Designing a minibinder against a cyclic nucleotide-binding domain

A tryptophan on one of the target's helices is the landmark of this site, lying at one end of a stretch rich in leucine and methionine. The target is a cyclic nucleotide-binding domain protein from Bacteriovoracales, and the binder has 67 residues arranged in two helices. All structures and outcomes here are predicted by a model, and none has been measured.

Target sequence: MNDFLNNEGPKPIKFKKGQVLYVEGEPSNYVYLIKSGIVKLIKEDAGRLVAIARLKDKEFIGLESFFSDSSRKESAVAVEETNAFMIKRNDLKGAMKTCPEWMNDLISLMSGRLENTMDILRAHRISDDLEQGFGFGQDEEVKIKKSLEEYKKKKGL

Starting binder: MDKDEAEEAAEFMIDFLEFLLDRWRDFLQALIKNMEPGKDLEEAREDFEEMEKIVKSAIEEFRKDRD

This is the structural model for those sequences.
């Protein structure tokens, strides 16, 4: 699974609880593979934060918008200490060129279809975090909003 | 292109394809639990089932050729 990620390209990185990985609208320059910890994908809806996904170890963050060459469709925040590998867009694109064309075509198609399914979830205000109410506490949402704004300011967004 | 490098990239992409299927299945499960039955839900379910079949078959054929 992780041969590409272990030795020659990926860089280990740690995120503290509350730390932002990326924000909605940002260019999609990196993908993350979680080694430990939990990251929530977050979208703003009517002034409120909605957690649309909860990702854990062995899961990828940011692949959907990365392969579609679009800007980030949502923000990503570590909700506990998270260790991950950061994979540059160019390194991943290089690896994709060595794969059979059917793999690349299929990934593109699946990424688009996955995004459509996520659009339906958002339209009906459904979180895939259904496994026991992993919404935000009032204090948690305020802290996350603050972290997102600070991140945007640092990145000139 | 180095054969060993190409094989490593292909295995990474297979892991990614399987991850996408798992995430899509999770999203579909969320839809099923939270939407009333209807045309949109049925189309989403059929779309996933068709893609799952294609991806699993393609991975299986790729692995046969690897040996």
């Amino acid at each position: 699974m992780n041969d590409f990620l272990n030795n020659e390209g990926p860089k280990p990185i740690k995120f503290k609880k509350g730390q932002v990985l990326y924000v909605e609208g940002e260019p999609s320059n990196y993908v993350y593979l979680i080694k430990s910890g939990i990251v929530k994908l977050i979208k703003e809806d009517a002034g409120r934060l909605v957690a649309i996904a909860r990702l854990k170890d062995k899961e990828f963050i940011g692949l959907e918008s990365f392969f579609s060459d679009s800007s980030r469709k949502e923000s990503a925040v570590a909700v506990e200490e998270t260790n991950a590998f950061m994979i540059k867009r160019n390194d991943l694109k290089g690896a994709m060129k060595t794969c059979p064309e059917w793999m690349n075509d299929l990934i593109s198609l699946m990424s688009g279809r996955l995004e459509n399914t996520m659009d339906i979830l958002r339209a009906h205000r459904i979180s895939d975090d259904l496994e026991q109410g992993f919404g935000f506490g009032q204090d948690e949402e305020v802290k996350i909003k603050k972290s997102l704004e600070e991140y945007k300011k640092k990145k000139g967004l | 292109m180095d054969k060993d490098e190409a094989e490593e990239a292909a295995e990474f992409m297979i892991d990614f394809l399987e991850f996408l299927l798992d995430r899509w299945r999770d999203f579909l499960q969320a839809l099923i639990k939270n939407m009333e039955p209807g045309k949109d839900l049925e189309e989403a379910r059929e779309d996933f089932e068709e893609m799952e079949k294609i991806v699993k078959s393609a991975i299986e054929e790729f692995r046969k050729d690897r040996d």

Each variant is built from the best design so far, called the parent, and compared with it. Substitutions are always in the binder.

Q: Asp26, in the first helix, has no steady contact with the target. What does Asp26→His do?

A: It brings a predicted gain and becomes the parent. His26 only grazes target Asp128, so the benefit may come from removing a negative charge near an acidic loop.

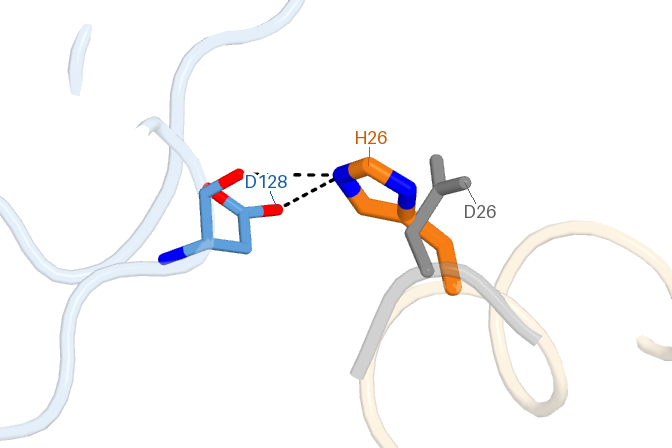
Asp26→His beside target Asp128, with the old side chain gray, the new one orange and target residues blue. Dashes in these pictures mark polar contacts in a single prediction; a bond that most other predictions lack is treated as absent in the text.

Q: In the second helix, Asp47 forms a salt bridge with target Arg113, and Phe62 rests on target Trp102 and Met103. How does Asp47→Glu + Phe62→Tyr fare?

A: The prediction hardly moves, and the parent stays. Glu47 keeps the salt bridge, while Tyr62 keeps the old contacts and adds target Pro100. Preserving charge and aromatic character probably preserves both roles.

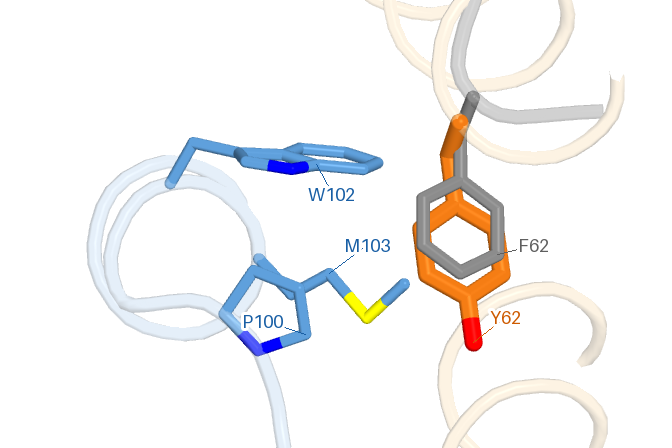
Phe62→Tyr with target Pro100, Trp102 and Met103.

Q: Arg23 lies against target Leu55 and Leu114, Met35 against target Ile120 and Ile126, and Asp47 pairs with target Arg113. What follows from Arg23→Trp + Met35→Leu + Asp47→Trp?

A: A large predicted loss follows, and the binder can no longer be placed reliably. Trading two charged interface residues for bulky rings is a plausible cause, though the substitutions cannot be judged separately.

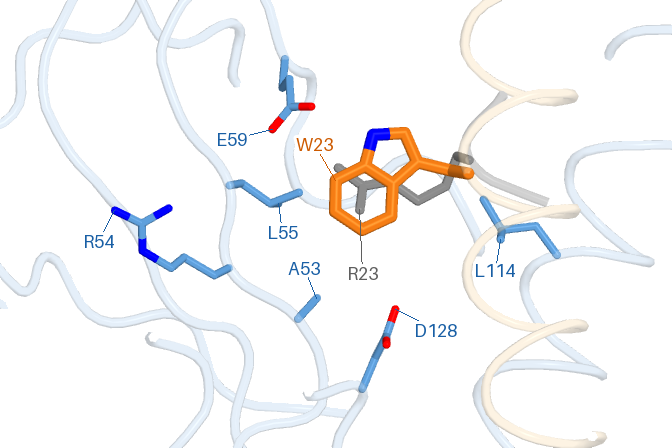
Arg23→Trp with target Arg54, Leu55, Glu59, Leu114 and Asp128.

Q: Glu36, in the loop between the helices, makes no lasting target contact, and Ala58 touches target Trp102. What about Glu36→Gly + Ala58→Lys?

A: The pair gives a predicted gain and is carried forward. Lys58 lies along target Trp102 and Leu106, where its long hydrocarbon stem may cover more surface than alanine. Gly36 remains clear of the target but could ease the turn, so either may be responsible.

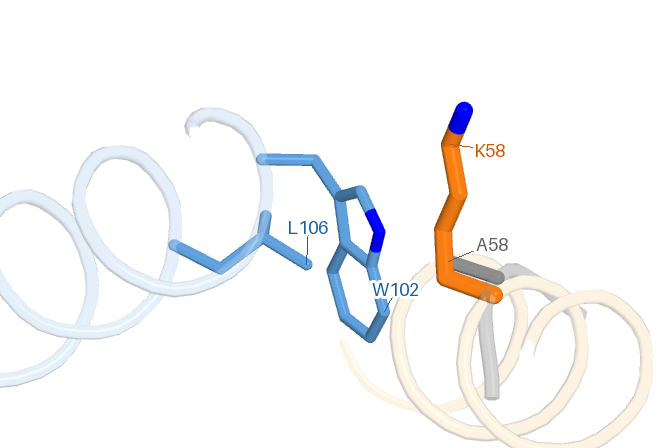
Ala58→Lys with target Trp102 and Leu106.

Q: Glu8 has no regular target partner, and Ile59 just brushes target Trp102. What is the effect of Glu8→Ser + Ile59→Tyr?

A: This is a predicted loss, so the parent is kept. Neither new residue holds a target contact, which leaves the result largely unexplained. The binder's own helices might be less stable.

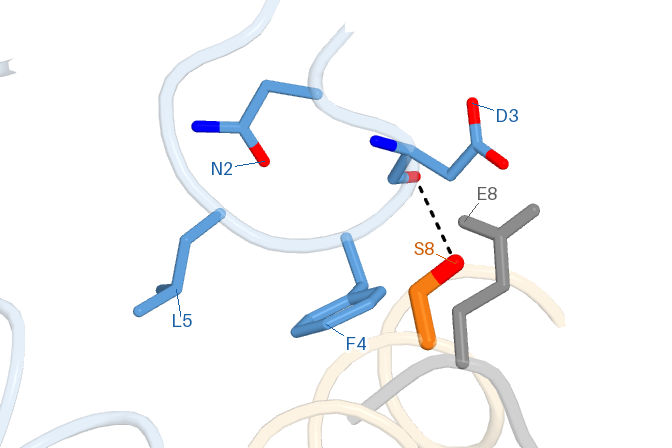
Glu8→Ser with target Asn2, Asp3, Phe4 and Leu5.

Q: Ala10 skims target Cys99 and Met103, Asn34 meets target Ile126, and Ile59 brushes target Trp102. How does Ala10→Met + Asn34→Asp + Ile59→Val compare?

A: It comes out level with the parent and is set aside. Met10 settles on target Cys99 and Pro100, and the other two keep their partners. Binder Phe62 loses target Met103, perhaps offsetting the added packing.

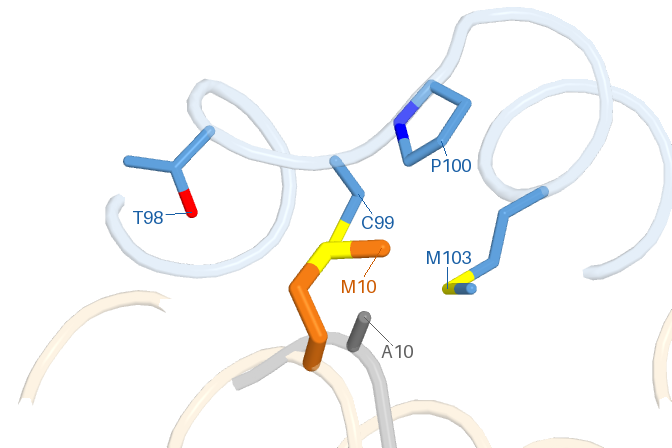
Ala10→Met with target Thr98, Cys99, Pro100 and Met103.

Q: Met13 covers target Ala95, Met96 and Cys99, while Ala30 sits against target Asp128. What happens with Met13→Ala + Ala30→Leu?

A: No real change is predicted, and the parent stands. Ala13 touches target Met96 and Met103, and Leu30 adds target Leu121 and Ile126, but binder Arg23 loses a salt bridge to target Asp128. The changes may cancel, or each may matter little.

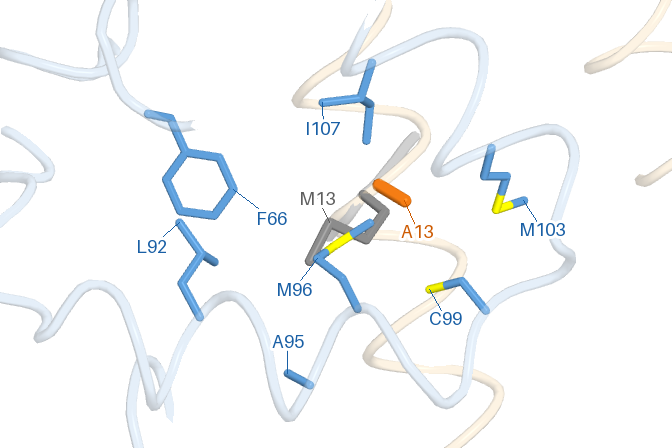
Met13→Ala with target Ala95, Met96, Cys99 and Met103.

Q: Glu7 does not engage the target, and Met51 lies on target Leu109 and Met110. Where does Glu7→Ile + Met51→Val land?

A: The prediction is a tie, and neither substitution is kept. Ile7 finds no partner, and Val51 reaches the same residues as methionine, suggesting that a shorter hydrophobic side chain suffices there.

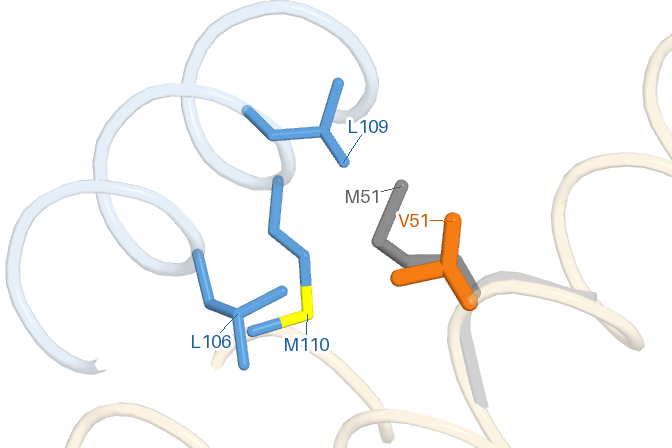
Met51→Val with target Leu106, Leu109 and Met110.

Q: Ile14 touches target Met103. Phe16 sits among target Phe60, Leu63, Phe67 and Ile107, and Phe19 lies on target Glu59, Phe60 and Leu63. What does Ile14→Val + Phe16→His + Phe19→Tyr do?

A: The variant suffers a large predicted loss and is dropped. Val14 scarcely reaches target Met103, His16 loses target Phe60, and Tyr19 leaves its old partners for target Leu55. A polar ring in the oily pocket around position 16 is a likely cost, but all three changes could contribute.

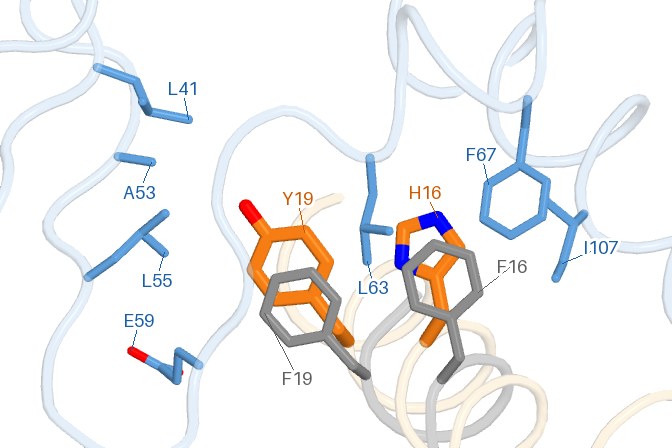
Phe16→His + Phe19→Tyr with target Leu55, Glu59, Leu63, Phe67 and Ile107.

Q: Phe16 occupies that same pocket, Leu17 contacts target Leu106, Ile107 and Met110, and Met51 rests on target Leu109 and Met110. How does Phe16→Trp + Leu17→Phe + Met51→Ala fare?

A: A predicted loss leaves the parent in place. Trp16 exchanges target Ile107 for Leu92, Phe17 spreads onto target Trp102 and Met103, and Ala51 gives up its packing, only grazing target Arg113. The larger rings may shift the helix, or alanine may leave a gap.

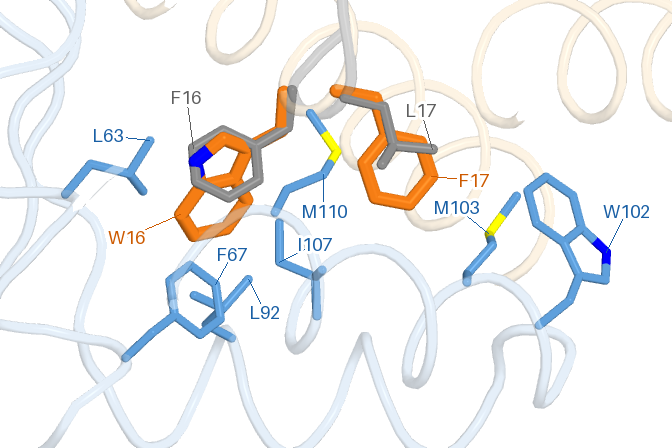
Phe16→Trp + Leu17→Phe with target Leu63, Phe67, Leu92, Trp102, Ile107 and Met110.

Q: Met1, at the binder's tip, touches target Thr98. Leu17 meets target Leu106, Ile107 and Met110, and Lys58 meets target Trp102 and Leu106. What comes of Met1→Gly + Leu17→Ile + Lys58→Arg?

A: Little changes in the prediction, so the parent remains. Gly1 lets go of the target, Ile17 swaps target Leu106 for Met103, and Arg58 retains only target Trp102. The tip seems dispensable, and the other substitutions conserve their chemistry.

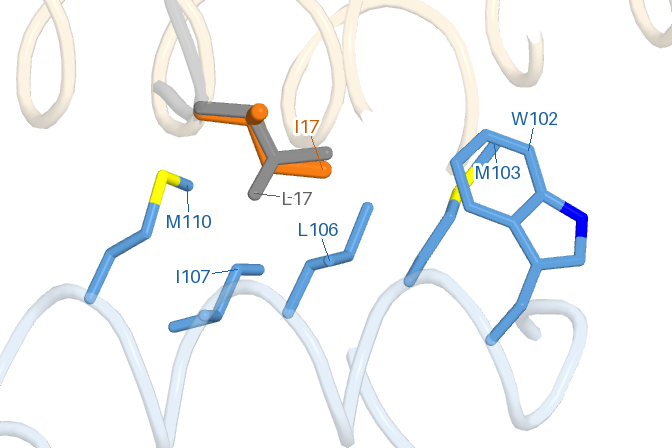
Leu17→Ile with target Trp102, Met103, Leu106, Ile107 and Met110.

Q: Phe16 sits in the pocket by target Phe60, Leu17 lies on target Leu106, Ile107 and Met110, and Ala30 touches target Asp128. What about Phe16→Met + Leu17→Met + Ala30→Leu?

A: Together they yield a predicted gain and form the new parent. Met16 keeps all of phenylalanine's partners and adds target Leu92. Met17 trades target Leu106 for Trp102 and Met103, while Leu30 extends to target Leu121 and Ile126. Flexible methionines may follow this hydrophobic surface more closely, although no substitution is isolated.

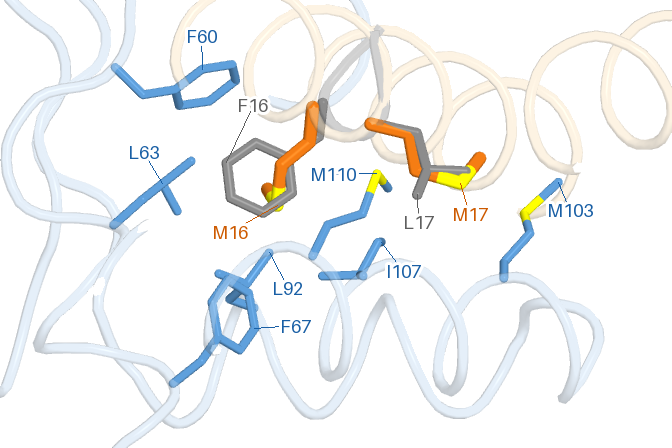
Phe16→Met + Leu17→Met with target Phe60, Leu63, Phe67, Leu92, Met103, Ile107 and Met110.

Q: Met13 now contacts target Leu92, Ala95, Met96, Cys99 and Ile107. What does Met13→Ala do alone?

A: It is predicted to be about neutral and is not adopted. Ala13 touches just target Met96 and Met103, and binder Met16 slips off target Phe67. Evidently a side chain can touch a broad area yet contribute little.

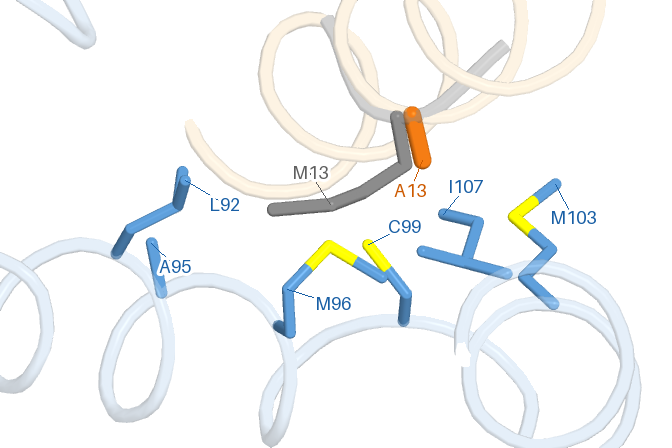
Met13→Ala with target Leu92, Ala95, Met96, Cys99, Met103 and Ile107.

Q: Arg25 has no steady target contact. Phe27 lies against target Ala53, Leu114, Met118 and Leu121, and Phe62 against target Pro100, Trp102 and Met103. How does Arg25→Lys + Phe27→Asn + Phe62→Trp compare?

A: The result is a predicted gain, and all three are carried forward. Asn27 hydrogen-bonds to target Thr117 and still touches target Leu121, Trp62 rests on target Trp102 and Met103, and Lys25 stays free. Binder Arg23 gains a hydrogen bond to the backbone of target Arg54. These polar contacts may repay the lost packing, but the larger ring at 62 could also help.

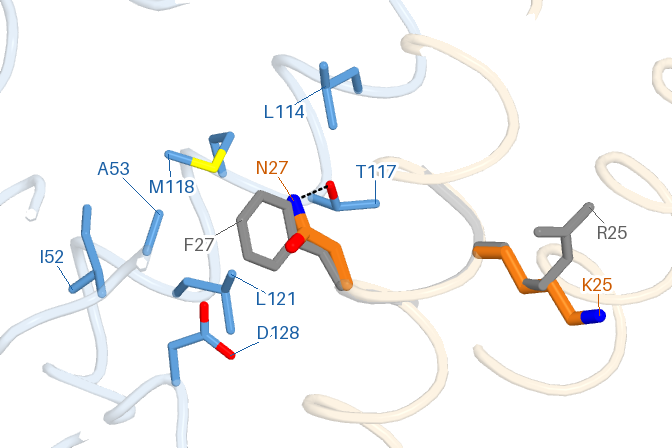
Phe27→Asn + Arg25→Lys with target Ala53, Leu114, Thr117, Met118 and Leu121.

Q: Ala9 skims target Ala95, Thr98 and Cys99, Leu30 lies on target Leu121, Asp128 and Leu130, and Asp47 pairs with target Arg113. What is the effect of Ala9→Thr + Leu30→Gln + Asp47→Glu?

A: Neither gain nor loss is predicted, and the parent is retained. Thr9 rests on target Ala95, and Glu47 preserves the salt bridge. Gln30 leaves the target's leucines, touches target Asp128 and Asp129, and hydrogen-bonds to the backbone of target Ser127, apparently an even trade.

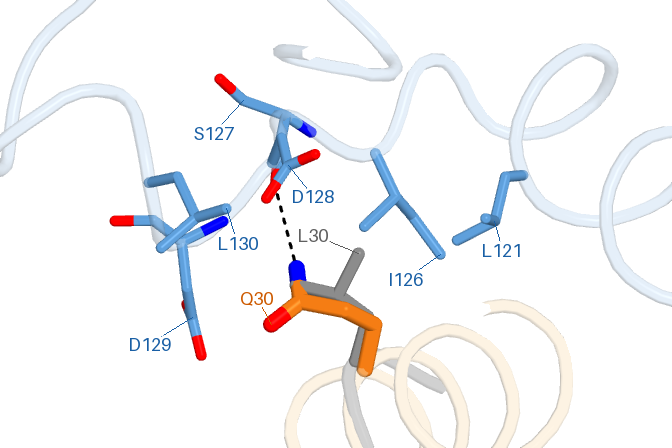
Leu30→Gln with target Leu121, Ser127, Asp128, Asp129 and Leu130.

Q: Arg23 touches target Leu114, bonds to the backbone of target Arg54 and forms a salt bridge with target Asp128. Leu28 contacts target Thr117, and Asp47 pairs with target Arg113. What follows from Arg23→Asn + Leu28→Ala + Asp47→His?

A: The predicted loss is large, and the variant is discarded. Asn23 keeps only target Leu114, Ala28 falls out of contact, and His47 merely grazes target Arg113. Losing both salt bridges is a likely cause, consistent with the earlier tryptophans at 23 and 47.

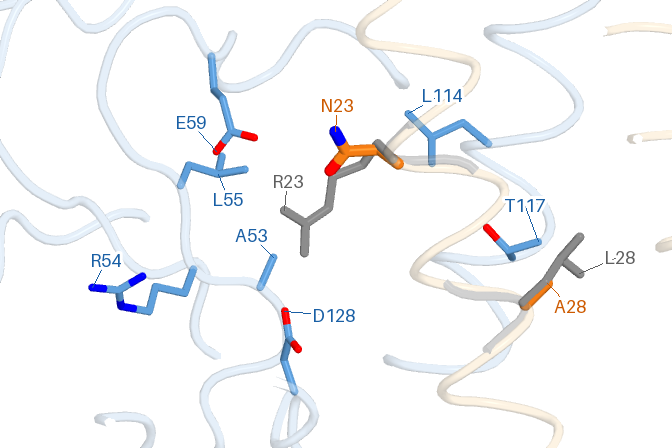
Arg23→Asn + Leu28→Ala with target Arg54, Leu114, Thr117 and Asp128.

Q: Met35 touches target Ile120 and Ile126, while Ala44 has no steady partner. What does Met35→Leu + Ala44→Met do?

A: The parent holds, as the two designs are predicted to be about equal. Leu35 contacts target His124 and Ile126, and Met44 takes over target Ile120, so coverage seems simply redistributed.

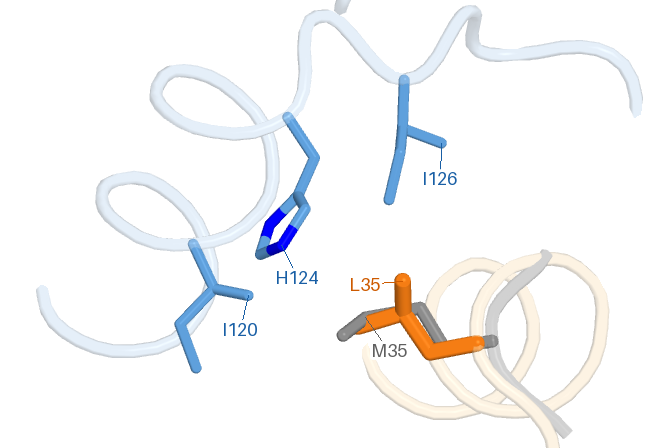
Met35→Leu with target Ile120, His124 and Ile126.

Q: Met16 lies among target Phe60, Leu63, Phe67, Leu92 and Ile107. Leu28 touches target Thr117, and Asn34 touches target Ile126. How does Met16→Lys + Leu28→Phe + Asn34→Trp fare?

A: It produces a large predicted loss, with no dependable placement of the binder, and is not kept. Burying a charge in the hydrophobic pocket is probably costly, though the added rings may also interfere.

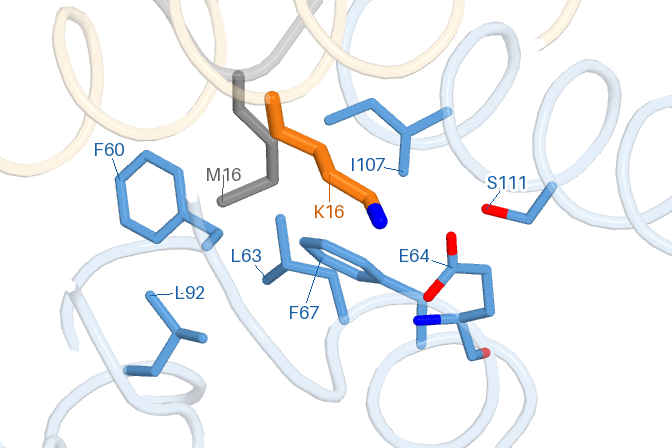
Met16→Lys with target Phe60, Leu63, Glu64, Phe67, Leu92 and Ile107.

The best design overall carries Phe16→Met + Leu17→Met + Arg25→Lys + Asp26→His + Phe27→Asn + Ala30→Leu + Glu36→Gly + Ala58→Lys + Phe62→Trp. It shows a large predicted gain over the start, and its interface is modelled with confidence.

Final binder: MDKDEAEEAAEFMIDMMEFLLDRWKHNLQLLIKNMGPGKDLEEAREDFEEMEKIVKSKIEEWRKDRD

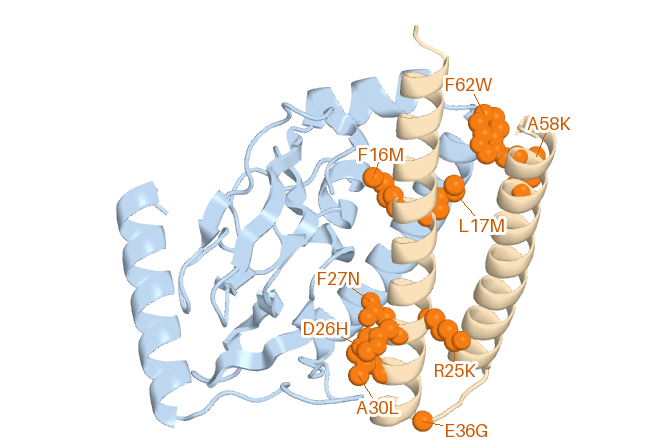
The final complex, with the target pale blue, the binder pale orange and side chains that differ from the start as orange spheres.

The predictions favor a hydrophobic center, with flexible side chains such as methionine at binder position 16, in the pocket of target Phe60, Leu63, Phe67 and Leu92, and at 17, over target Met103, Ile107 and Met110. Binder Phe19, Leu20 and Trp24 extend this surface, though the last two were never varied. Near target Trp102, the favored designs have a long side chain at 58 and an aromatic ring at 62.

Around that center, the predictions favor arginine at 23 and histidine at 26 facing target Asp128, asparagine at 27 for target Thr117, and aspartate or glutamate at 47 for target Arg113. Only His26 earned its gain alone, so the other preferences are inferred from combinations. Binder positions 13 and 30 appear tolerant. The changes to avoid, judging from the predicted losses, are polar or charged residues at 16, larger rings at 16 and 17 combined with alanine at 51, and removing the charges at 23 and 47 together.